Nanobody variants against an M3 family oligoendopeptidase

The target is an M3 family oligoendopeptidase from Nitrosopumilaceae.

Target sequence, possibly a single domain: MADITSEDRERIKLLTLISSSKHEFDKLSLEQLARLEELLKKKDYSHDKKADKSKTKFLKRINVRIYELTEGKGIWG

Starting nanobody, numbered sequentially along the chain: ELQLVESGGGLVQAGGSLTVSCAASGFTFRIYAMGWSRQAPGKERELVAGITFRENLYYADTVKGRFTISRDNAKNTLYLQMNSLKPEDTAMYYCARAKVRVSPDSEPGFYWGQGTQVTVSG

The two are predicted to dock like this:
Amino acid sequence: MADITSEDRERIKLLTLISSSKHEFDKLSLEQLARLEELLKKKDYSHDKKADKSKTKFLKRINVRIYELTEGKGIWG
Amino acid sequence: ELQLVESGGGLVQAGGSLTVSCAASGFTFRIYAMGWSRQAPGKERELVAGITFRENLYYADTVKGRFTISRDNAKNTLYLQMNSLKPEDTAMYYCARAKVRVSPDSEPGFYWGQGTQVTVSG
């Protein structure tokens, strides 16, 4: 029996925040973005091609947002 | 609570090598840009090396080719390997964590540790 784990609930909660905001990743904190990236990478969607494609799109968007927050022009001064 | 604890400083002869370490806690280490600054007596603090979340590197011109910054995300530890040390490298070395930028136009900032002294003689 596959039960919903605490990580499943956490991932769904974070995804709900961006889904209701038309996938606006700027509403997530850096900690939330990094956590969502980790949780999405852990979840195997290979059995569902549509979900797997969506995971890939979300990971790309998360990576762009993390870059903006942590590596943008002038971070070193 | 954020803590940055430096260690590994000491006395070394010119031309020598030394590695300083920074143990980090109280935040998700892997996602923050980290760096090393130094301050010698009577001088302003200078950022000498940096490493980002994605491991992009920064070095001040005065240390390029001699210093190597690295991070071990599994151990929440930041390192600075210093080679070909010169008397002018004598300073208190501080571990730094970058503040999260609110926008691309935000000014950068850092949280600092207590420092570890590096003294280069000769």

All structures are predicted, and each effect comes from comparing modelled interfaces rather than from measurement.

With the nanobody change R54F, computed binding goes up, and this mutant becomes the running best. In CDR2, R54 hydrogen-bonds to target N63 and, through its backbone, to target E71. F54 instead lies against target N63, I66 and Y67, suggesting that this helical patch favors a broad nonpolar face over a flexible, charged side chain.

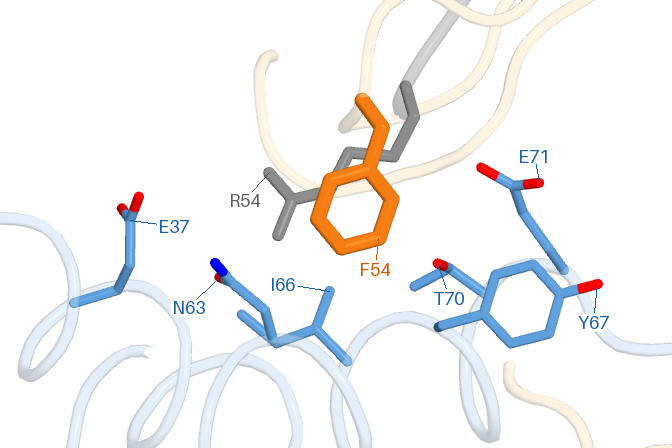
R54F near target N63, I66, Y67 and E71, with the old side chain gray, the new one orange and target residues blue. These views use one predicted model apiece and draw its polar contacts as dashes; a bond that most other predictions lack is treated as absent in the text.

P108T gives a poorer predicted binder and is dropped. Proline and threonine at this CDR3 position both rest on target I75, so the contacts do not explain the loss. Proline may help hold the loop in shape.

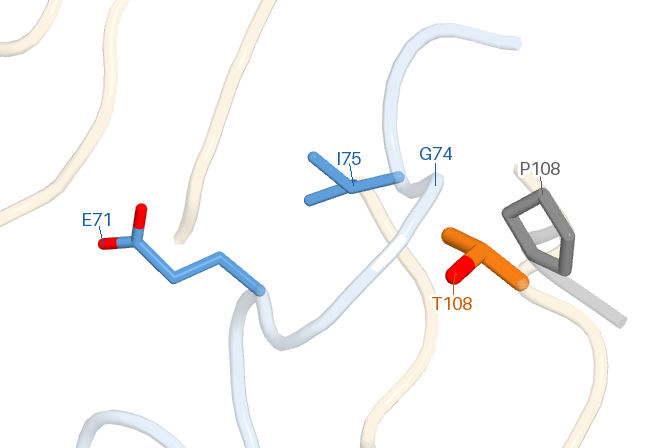
P108T with target E71, G74 and I75.

F53Y raises computed binding and is kept. The CDR2 ring still meets target I66, while the added hydroxyl hydrogen-bonds to target E37, a likely source of the gain. In CDR1, binder T28 and Y32 gain contacts with target E31, and binder I31 exchanges target E31 for I66.

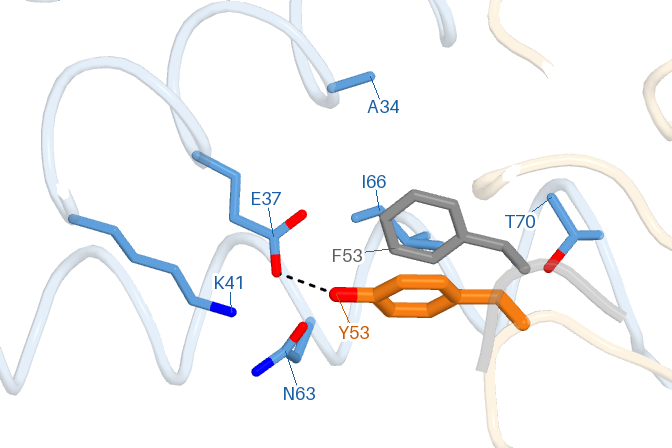
F53Y with target E37, K41 and I66.

Computed binding goes down with I51V, so isoleucine stays. Either CDR2 residue only grazes target W76, and the effect may be indirect. Binder T28 loses its backbone hydrogen bond to target E31, while binder R30 loses its bond to the target A34 backbone and moves its salt bridge from target E37 to E38.

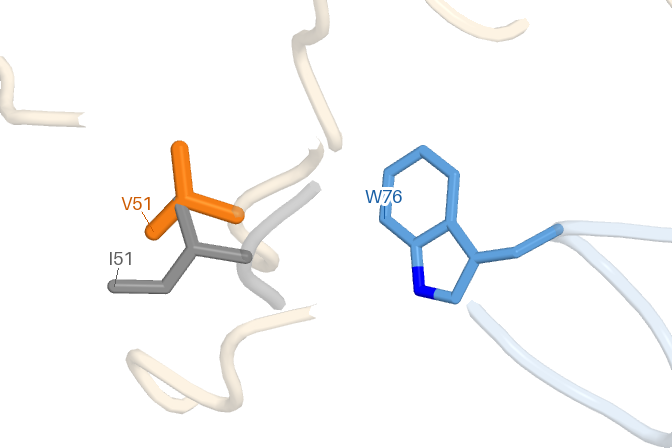
I51V with target W76.

The CDR3 mutant R101H is a poorer predicted binder than the running best and is set aside. R101 lies along target L69, shares a backbone hydrogen bond with it, and bonds to the backbone of target E71 and K73. Histidine keeps only the backbone bond with L69, probably because it lacks arginine's reach and multiple donors.

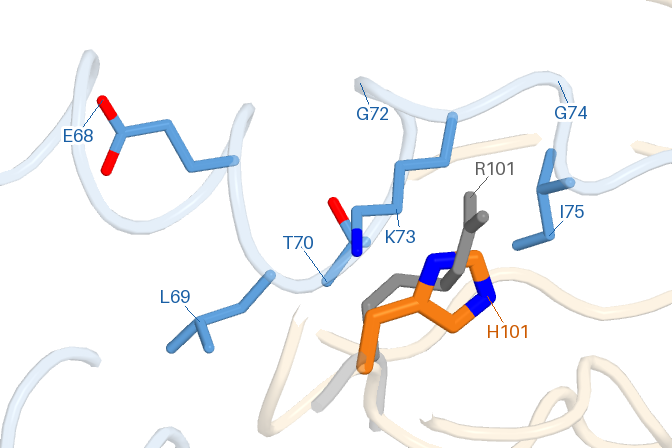
R101H with target L69, G72 and K73.

R101L also lowers computed binding, and arginine is retained. Leucine preserves the backbone bond with target L69 and packs against target L69, E71 and K73, but its side chain cannot donate hydrogen bonds. Nonpolar contact seems an inadequate substitute, even with new backbone bonds from binder P104 and S106 to target K73.

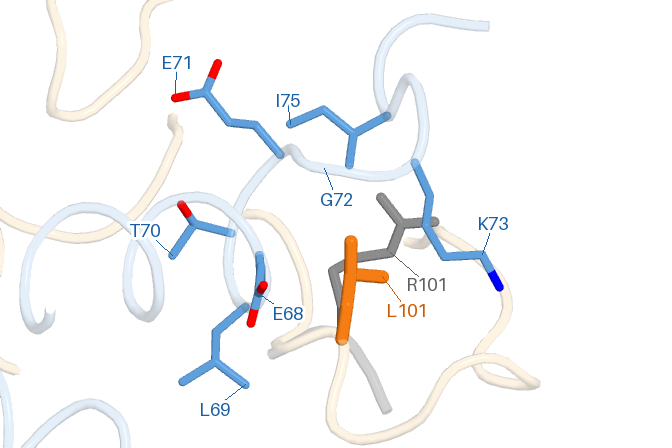
R101L with target L69, E71 and K73.

M34D makes a far poorer predicted binder and is discarded. M34, in CDR1, has only marginal contact with target W76, and the mutant cannot be placed reliably on the target. This position usually points into the nanobody core, where a charge could disturb the fold.

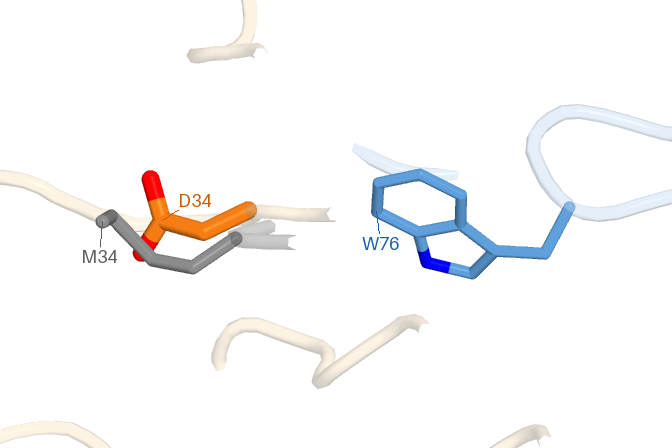
M34D with target W76.

With F54L+P108T, computed binding falls sharply, and neither change is kept. Binder F54 covers target N63, I66, Y67 and E71, whereas leucine merely brushes N63 and E71. Binder position 108 loses its steady contact with target I75. Losing the ring plausibly matters, but P108T is unfavorable by itself, so the fall cannot be assigned to F54L alone.

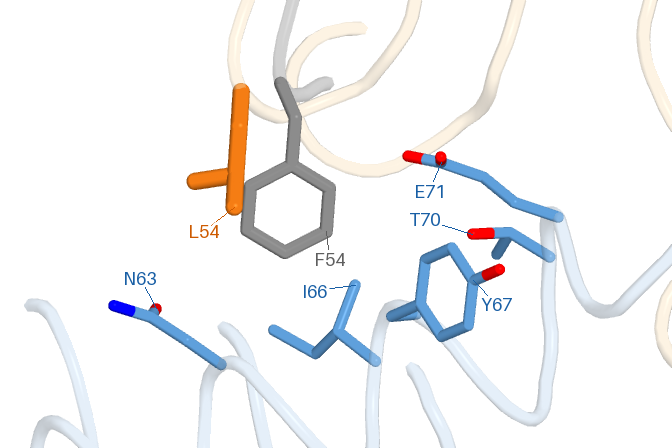
F54L with target N63, I66, Y67 and E71.

I51L+V102D is a better predicted binder, and both changes enter the running best. Binder L51, like isoleucine, hardly reaches target W76. In CDR3, V102 has no stable target contact, while D102 lightly touches target R65 and L69, possibly benefiting from the opposite charge of R65. Binder A98 gains packing with target I75 and W76, and binder N56 with target E71. Meanwhile, binder T52 and Y58 leave W76, and binder R101 loses its bond to target K73. Neither change can be credited separately.

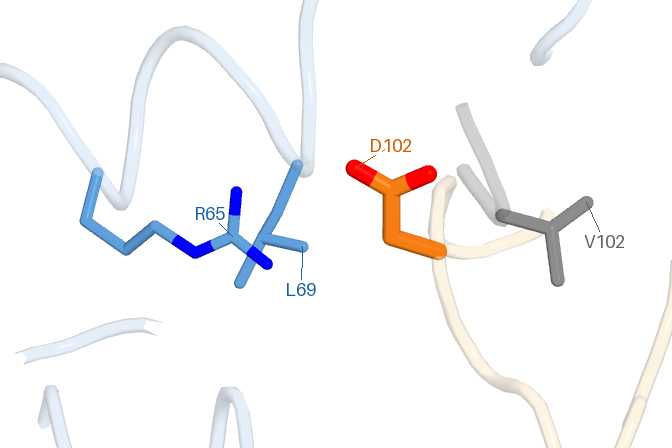
V102D with target R65 and L69.

Y32K+A33Y sends computed binding far down and is rejected. In the running best, these CDR1 residues engage different patches: Y32 packs against target L30 and E31 and hydrogen-bonds to E31, while A33 sits against target W76. The mutant has no dependable modelled placement. Loss of the ring at 32, crowding at 33, or both could be responsible.

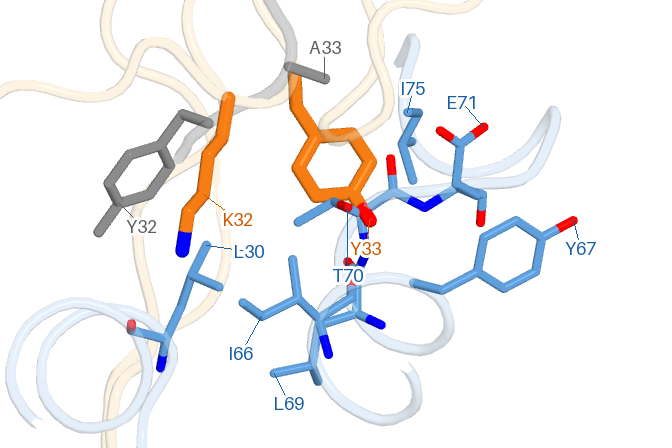
Y32K+A33Y laid onto the earlier design's pose, with target L30, I66, L69 and I75.

Y53L yields a much poorer predicted binder, so tyrosine remains. Leucine still contacts target I66 but cannot hydrogen-bond to target E37, and binder I31 loses its own contact with I66. A hydrophobic side chain alone appears insufficient here.

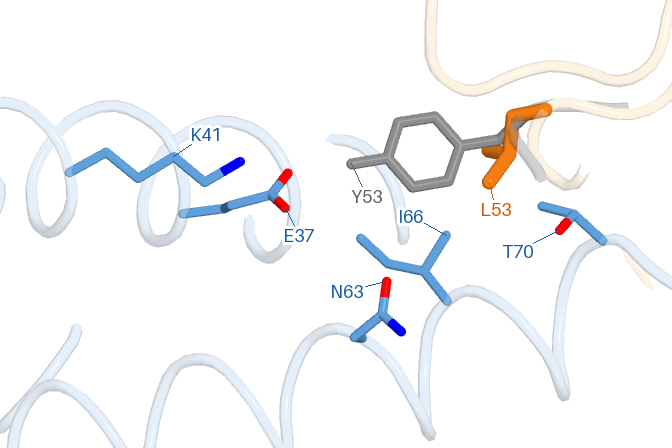
Y53L with target E37, K41 and I66.

Computed binding drops steeply with Y32V, which is not carried forward. Valine scarcely reaches target L30 and gives up both the packing and the hydrogen bond with target E31. In CDR3, binder A98 loses target I75 and W76, and binder K99 loses a backbone bond to I75. The long, hydroxyl-bearing ring may therefore help seat the wider interface.

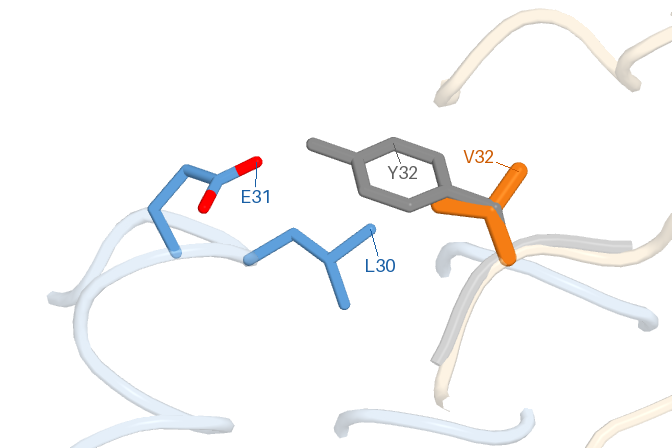
Y32V with target L30 and E31.

Y53Q is a far poorer predicted binder and is dropped. Although glutamine can donate hydrogen bonds, it makes none to target E37 and only skims target I66. Binder K99 also loses contacts with target I75. Polarity without the rigid ring appears insufficient too.

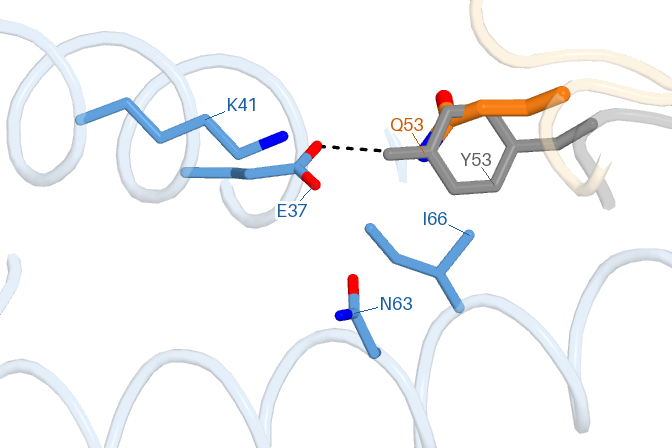
Y53Q with target E37, N63 and I66.

With R101S, computed binding goes down and the running best stands. Serine hydrogen-bonds to target K73 but gives up arginine's packing against target L69 and I75 and its bonds to the target backbone at L69 and E71. Together with histidine and leucine, it suggests that this position needs both length and hydrogen-bond donors.

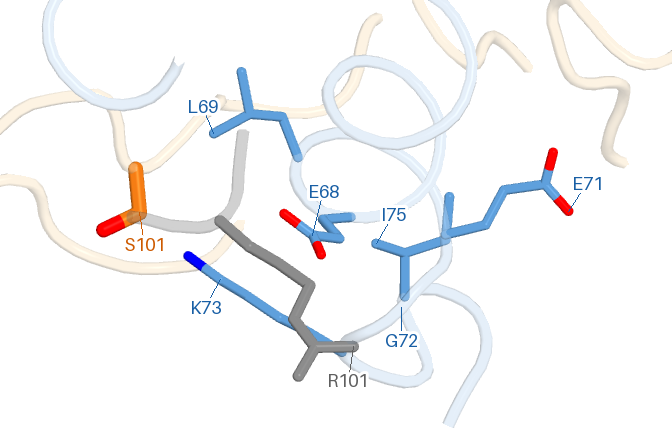
R101S with target L69, E71, K73 and I75.

I31V+D102V leaves computed binding essentially unchanged and is not adopted. In CDR1, the shorter V31 keeps target L30 and A34 but misses I66, while binder V102 loses the light contacts with target R65 and L69. These lost contacts seem to matter little, although the two changes could offset each other.

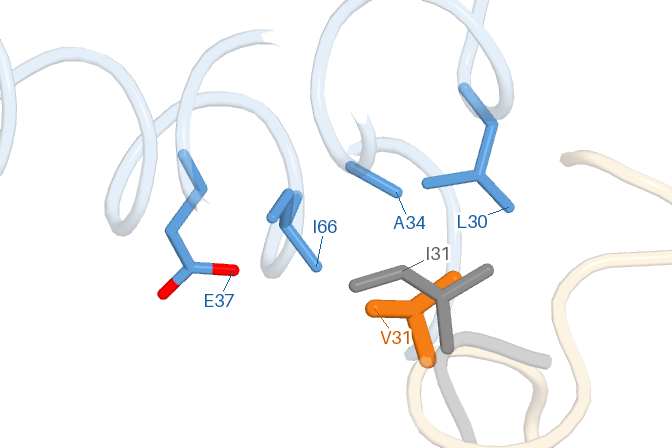
I31V with target L30, A34 and I66.

Y53I+G109S gives a much poorer predicted binder, and both changes are discarded. Like leucine, binder I53 keeps target I66 but loses the bond to target E37, and CDR1 sheds contacts with target E31 and I66. Position 109, in CDR3, has no consistent target contact in either form. The loss fits the other nonaromatic residues at 53, but an effect of serine on loop shape cannot be excluded.

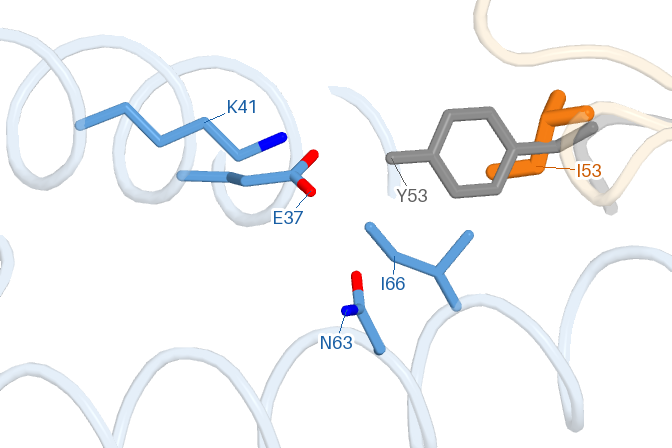
Y53I with target E37, K41 and I66.

The best design in the series carries I51L+F53Y+R54F+V102D and is a far better predicted binder than the start. Its interface is modelled with moderate confidence.

Final sequence: ELQLVESGGGLVQAGGSLTVSCAASGFTFRIYAMGWSRQAPGKERELVAGLTYFENLYYADTVKGRFTISRDNAKNTLYLQMNSLKPEDTAMYYCARAKVRDSPDSEPGFYWGQGTQVTVSG

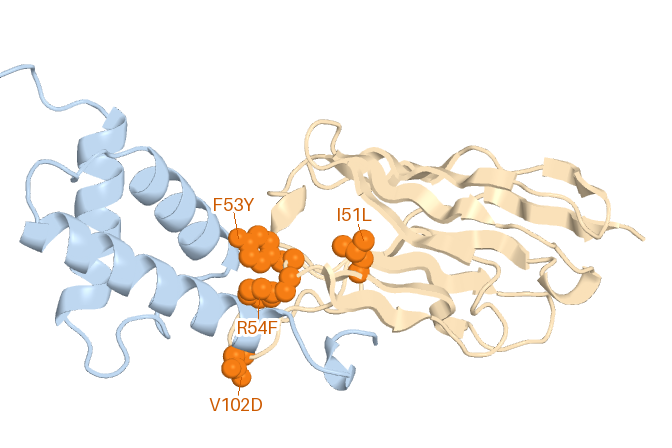
The final complex, with the target pale blue, the binder pale orange and the side chains that differ from the start as orange spheres.

Against this target, the predictions favor aromatic side chains on the helical surface: binder Y32 against target L30 and E31, binder Y53 between target I66 and E37, and binder F54 across target N63, I66 and Y67. Both tyrosines combine ring packing with a hydrogen bond to a glutamate. Where the target helix gives way to a loop, they favor arginine at binder position 101, long enough to lie along target L69 and bond to the E71 backbone. Binder A33, L47, A98 and F110 provide nonpolar contacts with target W76, though none is varied alone.

The predictions also favor keeping binder P108 and M34, and L51 with D102 as a pair. They disfavor nonaromatic residues at 32, 53 and 54, shorter side chains at 101, valine at 51, aspartate at the probably buried position 34, and the combination Y32K+A33Y.